# Side-chain replacements in a minibinder against a DUF1844 domain

A helical surface that mixes aliphatic side chains, tyrosines and carboxylates poses a chemical problem: a partner must cover the nonpolar patches while accommodating polar groups that would otherwise be hydrated. The site studied here, on a DUF1844 domain-containing protein from Actinomycetota, presented such a surface to a 91-residue minibinder. All structures and changes in binding came from computation, with none measured experimentally.

Target sequence: MPEKTPDERAMIEELERELERLKVSDLLVQTLYTISSLGYRRLDAETRDLEQARLAIEALRALAPVLHGSVPETLLRDLNQVTANMQLAYAKAVSESVGDTSDTKATDADASGDDASS

Starting binder sequence: MPDFPLLFIIRLSDDTVLIVYINDDKVLFYINDPNFAEYLDEIFAIIFAYIDFVYIPSAAMPPRIRRYYRRQRRRLRRLLRRRYRRLRRRR

Structure prediction before any mutation:
């Protein structure tokens, strides 16, 4: 194991003290905001992945209520607003994908191909 | 929206891990490499990139939430820059 300088040792000890004070709710809030950031990124047209966006919404809906009583009410309200807005953006993105499918009629072409084979 | 502490654990290689803890007053980190001072610029570049990733504003976000993300990113970058200057002076 490499030797540590006095400055590194002092920083490690301070880090250990802060970790002993760390709450699970702190980590959960951080995690939910990170999930929110990635979920919105998966709704943007250029990086869209609707299955990942749906997973982010499901995680937010399942985990945000766990924070009740553990964080300020305004933070929980903000997480709920983020989740609701993401659900609306998801629905809009899904609607755009359905419109694309209807325009292409490629689904009918696939069905026509199957019929031709039979 | 209240501020909250951040903890990152970033694997830099098979043998090297960076742990970063940030709260309102402090930026603390550990890297399991004895040449910490030689990597200071690289460590902080990675932490800056990670903060920017976590708080990426999106066009789909409500304006209030986008503003919160920008504010948090600005706050954290200020804390990181201050810590970087203190550590660099000791090199």

In the starting model, the binder's N-terminal loop and three strands lay mainly along target Met11 to Tyr33, while its helices and their connecting loop reached target Ser37, Tyr40 and Asp78 to Asn85. Each variant was compared with its parent sequence, the best design up to that point. Replacements always refer to the binder.

## Pro2→Ile, Leu7→Trp, Ala60→Leu and Met61→Phe

Binder Pro2 lay against target Leu75, Leu7 in the first strand against target Leu19 and Leu27, and loop residues Ala60 and Met61 against target Tyr40. By the model's reckoning, replacing all four gave a weaker binder. No reliable pose emerged, so crowding by the large tryptophan remained a conjecture.

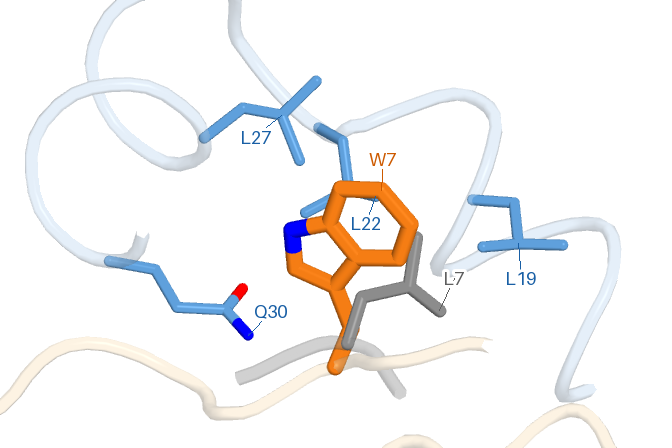
Leu7→Trp beside target Leu19, Leu22, Leu27 and Gln30, with the old side chain gray, the new one orange and target residues blue. Each close-up shows one of several predicted models, with close polar atoms joined by dashes; the discussion ignores those that don't recur across predictions.

## Phe4→Ser, Phe8→Asp, Asn23→Tyr and Asp33→Leu

In the binder's N-terminal loop, Phe4 covered target Val29, Gln30 and Tyr33; the other three residues made little or no contact. With these replacements in place, the binder was expected to bind far worse. It could not be positioned confidently, perhaps because it had lost an interfacial ring or acquired a charge in a hydrophobic strand.

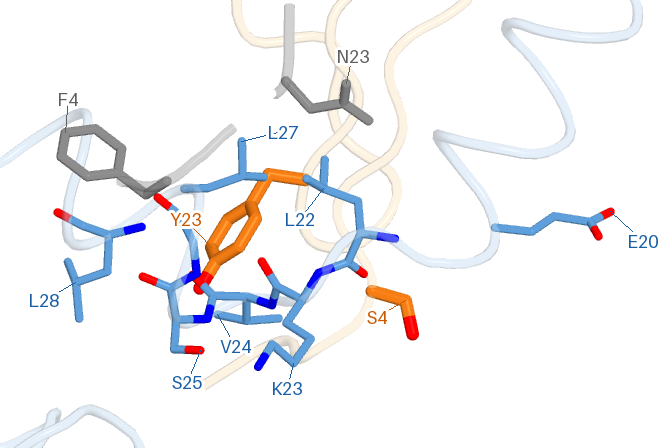
Phe4→Ser and Asn23→Tyr overlaid on the parent pose, with target residues including Leu22, Asp26 and Leu27.

## Phe4→Tyr and Ala60→Leu

This variant added a hydroxyl to the ring facing target Val29, Gln30 and Tyr33, and enlarged the alanine beside target Tyr40. Modeling suggested that the binder gained affinity, and the variant became the parent sequence. Tyr4 met target Val29 and Leu75, while Leu60 stayed on target Tyr40, plausibly covering more of it. The two contributions were not separated here.

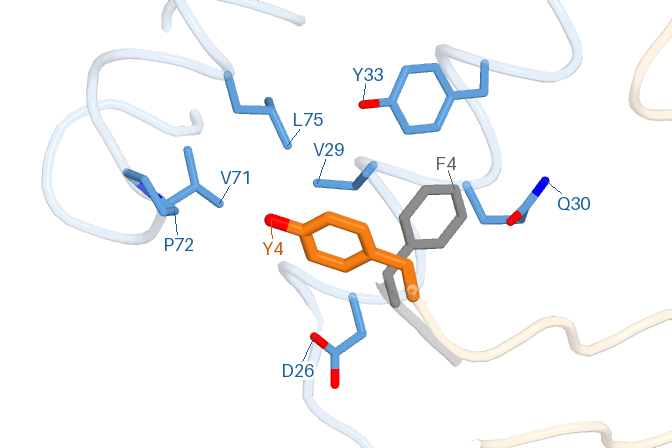
Phe4→Tyr among target Asp26, Val29, Gln30, Tyr33 and Leu75.

## Tyr69→Val and Arg90→Met

In the binder's second helix, Tyr69 touched target Tyr33 and Ser37 and hydrogen-bonded to the former's backbone, while Arg90 formed a salt bridge with target Asp7. The model judged the variant a far weaker binder and found no dependable pose. Short, β-branched valine may have filled the ring's space poorly, although methionine also removed the bridging charge.

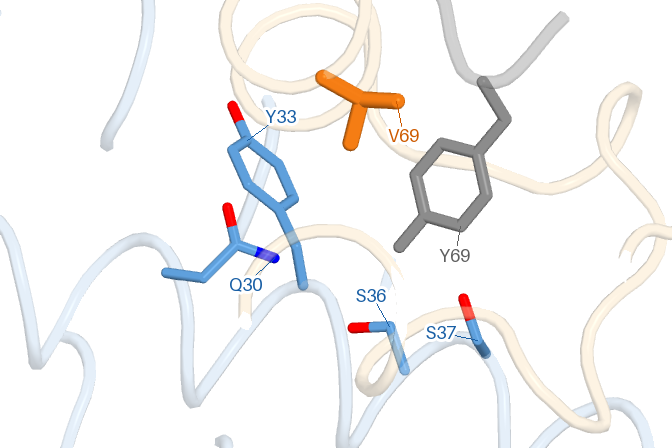
Tyr69→Val overlaid on the parent pose near target Gln30, Tyr33, Ser36 and Ser37.

## Ile65→Phe

Binder Ile65, also in the second helix, rested on target Asp78 and Val82. With phenylalanine in its place, the binder was predicted to bind better, and the replacement was carried forward. The ring kept both partners, probably filling the space more completely. In the first helix, binder Phe53 gained packing and a backbone hydrogen bond with target Arg41, although some contacts elsewhere lapsed.

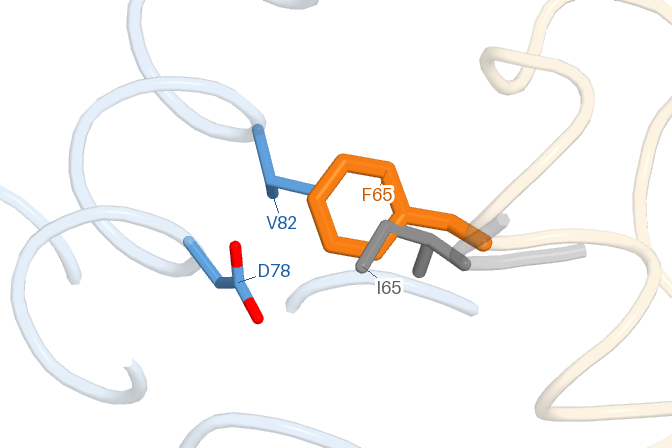
Ile65→Phe beside target Asp78 and Val82.

## Arg90→Leu

Binder Arg90, the salt-bridge partner of target Asp7, was next replaced alone. Modeling indicated that the binder lost affinity. Leucine made no persistent target contact, and the binder's contacts from Phe53 to target Arg41 also disappeared. Loss of the charge pair was the simplest explanation.

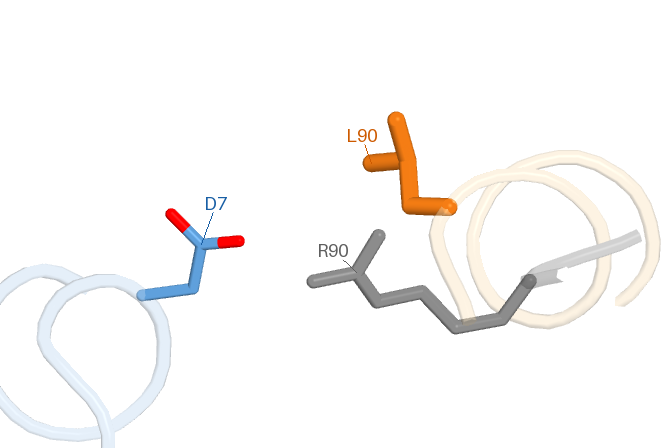
Arg90→Leu with target Asp7.

## Pro5→Arg and Leu28→Ile

Binder Pro5, in the first strand, sat against target Leu22 and Asp26, and Leu28, in the third, against target Glu14 and Leu15. By the model's estimate, the variant bound far more weakly than the parent sequence. Ile28 kept both partners and added target Glu18, whereas Arg5 lost target Asp26 and approached target Arg21. Charge repulsion was a likely cause, though neither replacement was tested alone.

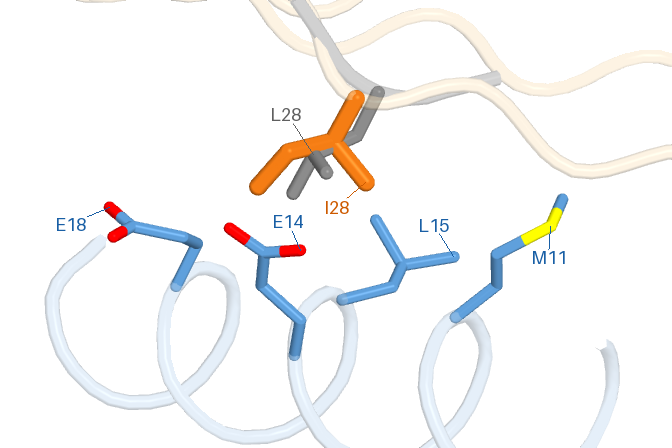
Leu28→Ile beside target Met11, Glu14, Leu15 and Glu18.

## Phe8→Ile, Arg64→Phe, Tyr68→Phe and Arg90→Leu

Binder Arg64 formed a salt bridge with target Asp78 and a hydrogen bond with target Gln81. In the same helix, Tyr68 leaned on target Tyr33 and Arg90 paired with target Asp7, while strand residue Phe8 only grazed target Gln30. With all four replaced, the binder was expected to bind better, and this variant became the parent sequence.

Phe64 spread across target Asp78, Gln81 and Val82, Phe68 remained on target Tyr33, and neither Ile8 nor Leu90 held a contact. Because Arg90→Leu alone had been unfavorable, the other replacements presumably outweighed it, with the new packing at position 64 a possible contributor.

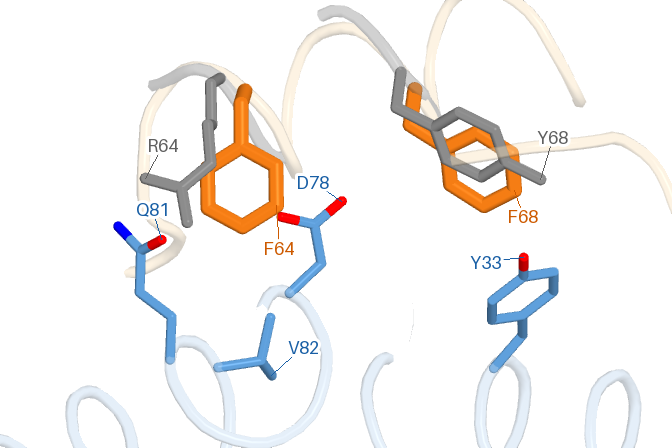
Arg64→Phe and Tyr68→Phe with target Tyr33, Asp78, Gln81 and Val82.

## Ala37→Leu

Ala37, in the binder's first helix, had no lasting contact with the target. Modeling suggested that the binder retained about the same affinity upon its replacement. Leucine likewise found no partner, which probably explained the indifference, and alanine was kept.

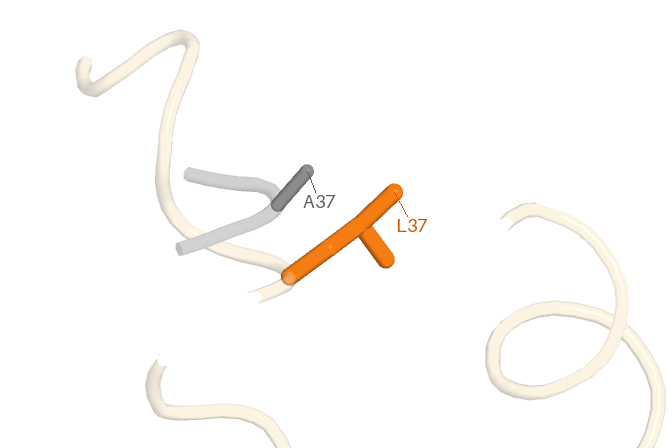
Ala37→Leu, with no target residue near enough to be drawn.

## Asn23→His, Lys26→Ser, Phe64→Leu and Tyr69→Leu

On the binder's strands, Asn23 skirted target Glu18 and Lys26 bridged target Glu14 and Glu18. Phe64 covered target Asp78, Gln81 and Val82, and Tyr69 engaged target Tyr33 and Ser37. The model rated the variant a weaker binder. Ser26 and Leu64 held no steady contacts, and His23 and Leu69 made only marginal ones, so both lost salt bridges and lost ring packing could have contributed.

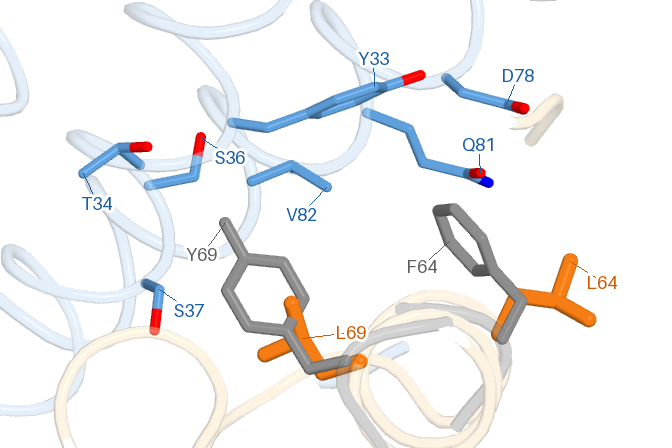
Tyr69→Leu and Phe64→Leu with target Tyr33, Ser37, Asp78, Gln81 and Val82.

## Tyr4→Phe, Ile8→Phe, Lys26→Val and Phe68→Tyr

Three reversions accompanied replacement of the lysine bridging target Glu14 and Glu18. Binder Tyr4 by then touched target Asp26, Val29, Tyr33 and Leu75, Phe68 touched target Tyr33, and Ile8 had no partner. With these replacements in place, predicted binding was worse. Val26 reached target Glu18 but could not pair with its charge, and Phe4 lost target Tyr33; either change may have mattered. Contacts at positions 8 and 68 were unaltered.

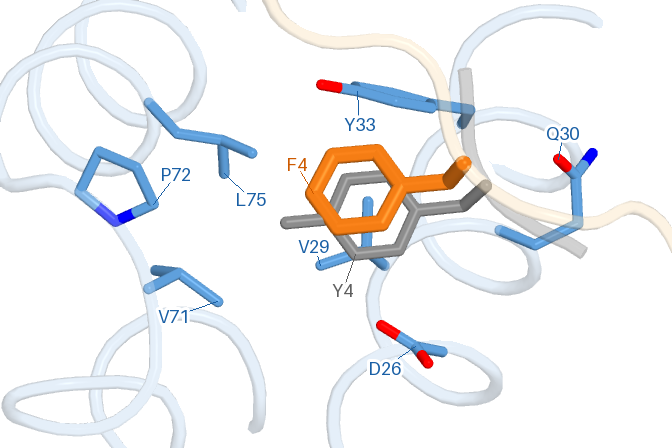
Tyr4→Phe with target Asp26, Val29, Tyr33 and Leu75.

## Tyr4→Asn, Asn23→Ser, Tyr55→Arg and Phe64→Leu

Binder Tyr4 and Phe64 covered the patches around target Val29 and Val82, respectively, Tyr55 in the first helix hydrogen-bonded to target Gln30, and Asn23 brushed target Glu18. Modeling pointed to a large loss of affinity and yielded no trustworthy pose. Removing three aromatic residues together probably cost too much packing surface.

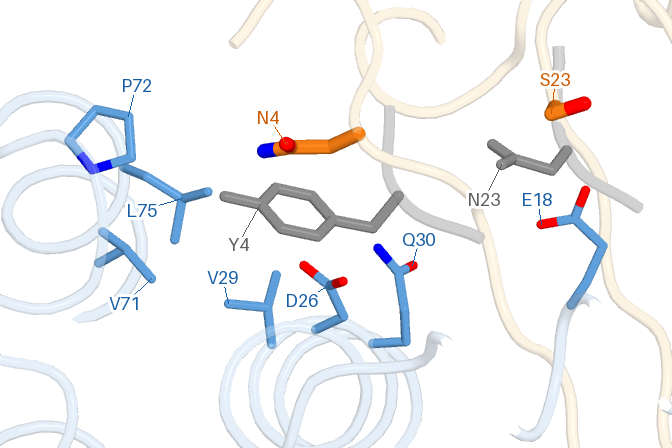
Tyr4→Asn and Asn23→Ser with target Glu18, Asp26, Val29, Gln30 and Leu75.

## Leu6→Gln

Binder Leu6, in the first strand, lay against target Gln30. By the model's reckoning, the glutamine variant was a weaker binder. Gln6 preserved the contact, but binder Tyr55 lost its hydrogen bond to target Gln30 and Tyr4 left target Tyr33. Although binder Leu7 gained a backbone hydrogen bond, the polar amide may have unsettled the local arrangement.

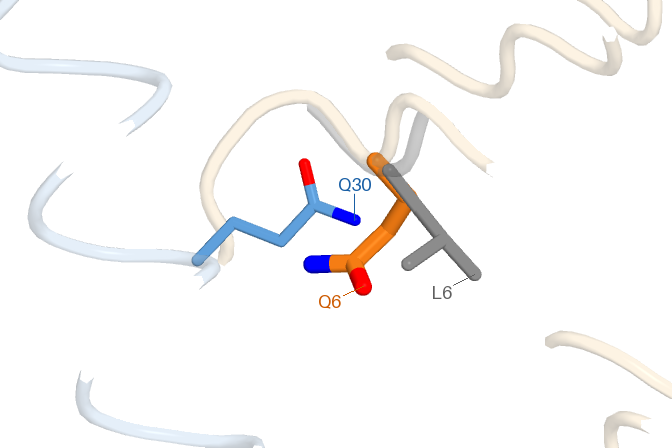
Leu6→Gln beside target Gln30.

## Tyr4→Phe

This replacement removed only the hydroxyl of binder Tyr4, which contacted target Asp26, Val29, Tyr33 and Leu75 and made a backbone hydrogen bond with target Gln30. With phenylalanine in place, the binder was expected to bind worse. Phe4 touched only target Gln30 and Tyr33, and binder Pro2 lost its backbone hydrogen bond to target Tyr33. The hydroxyl thus appeared to help seat the loop, although no hydrogen bond of its own was identified.

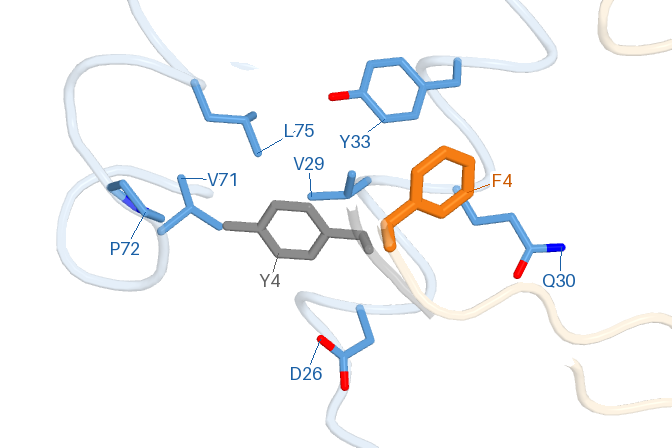
Tyr4→Phe among target Asp26, Val29, Gln30, Tyr33 and Leu75.

## Tyr69→Phe

Binder Tyr69 rested on target Ser37 and hydrogen-bonded to the backbone of target Tyr33. Modeling suggested that the binder gained affinity upon removal of its hydroxyl, and the variant became the parent sequence. Phe69 kept the packing, lost the hydrogen bond and added nothing, so contacts did not explain the gain. Possibly the bond had not repaid the cost of stripping water from the hydroxyl.

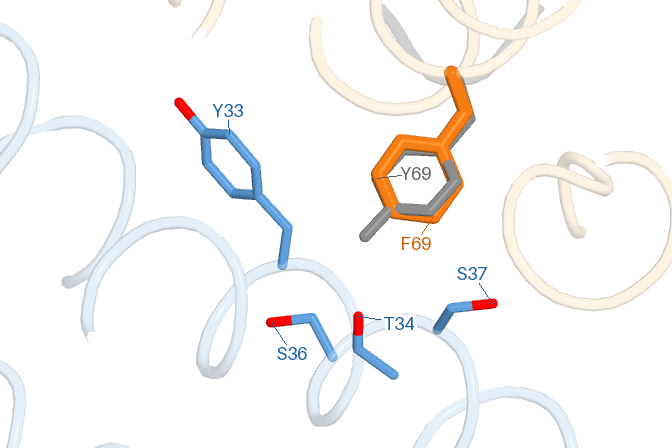
Tyr69→Phe beside target Tyr33, Thr34, Ser36 and Ser37.

## Met1→Lys, Pro5→Arg, Leu60→His and Phe68→Met

Binder Met1 contacted target Tyr33, Asp78 and Leu79, and Pro5 lay on target Leu22 and Asp26. Leu60 met target Tyr40, Leu43 and Asp44, and Phe68 met target Tyr33. The model judged the variant a far weaker binder and could not place it reliably. Charged or polar groups at three packing positions were a plausible cause, consistent with the earlier variant containing Arg5.

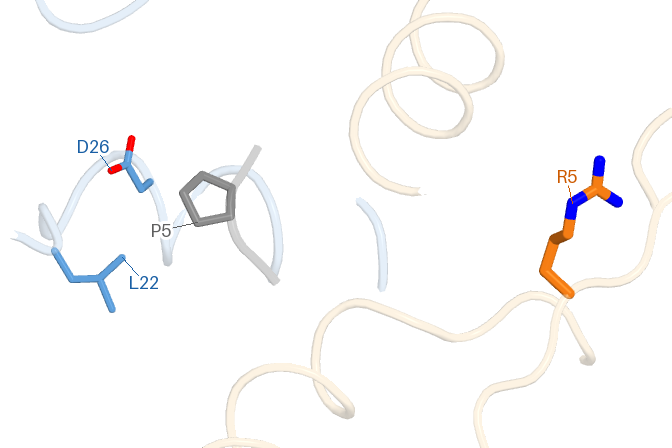
Pro5→Arg overlaid on the parent pose beside target Leu22 and Asp26.

## The accumulated replacements

The best design overall was the Tyr69→Phe variant, which also carried Phe4→Tyr, Phe8→Ile, Ala60→Leu, Arg64→Phe, Ile65→Phe, Tyr68→Phe and Arg90→Leu. It was predicted to bind far better than the starting design, with a confidently modeled interface.

Final binder sequence: MPDYPLLIIIRLSDDTVLIVYINDDKVLFYINDPNFAEYLDEIFAIIFAYIDFVYIPSALMPPFFRRFFRRQRRRLRRLLRRRYRRLRRLR

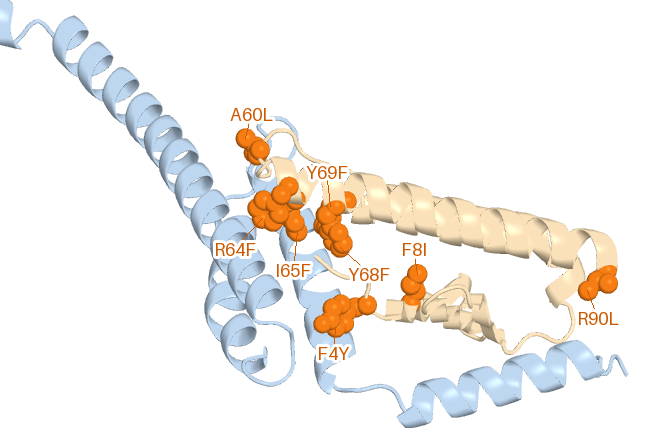
The final complex, with the target pale blue, the binder pale orange and side chains differing from the start as orange spheres.

The predictions favored an aromatic face on the binder's second helix, with phenylalanines at 64, 65, 68 and 69 covering target Tyr33, Ser36, Ser37, Tyr40, Asp78, Gln81 and Val82. Single replacements supported Phe65 and Phe69, whereas Phe64, Phe68 and the nearby loop residue Leu60 were supported only in combination. Toward the binder's N-terminus, the predictions preferred tyrosine to phenylalanine at 4 and leucine to glutamine at 6. Less direct evidence favored keeping nonpolar Pro5 and Leu7 against the target's leucines, and cationic Lys26 between target Glu14 and Glu18.

The predictions disfavored variants that exchanged interfacial rings for smaller side chains or brought arginine close to target Arg21. They also disfavored removing the salt bridge to target Asp7 as a lone change, although the final design did without it. Overall, they favored broad nonpolar coverage of this site, with each polar group weighed in its own surroundings.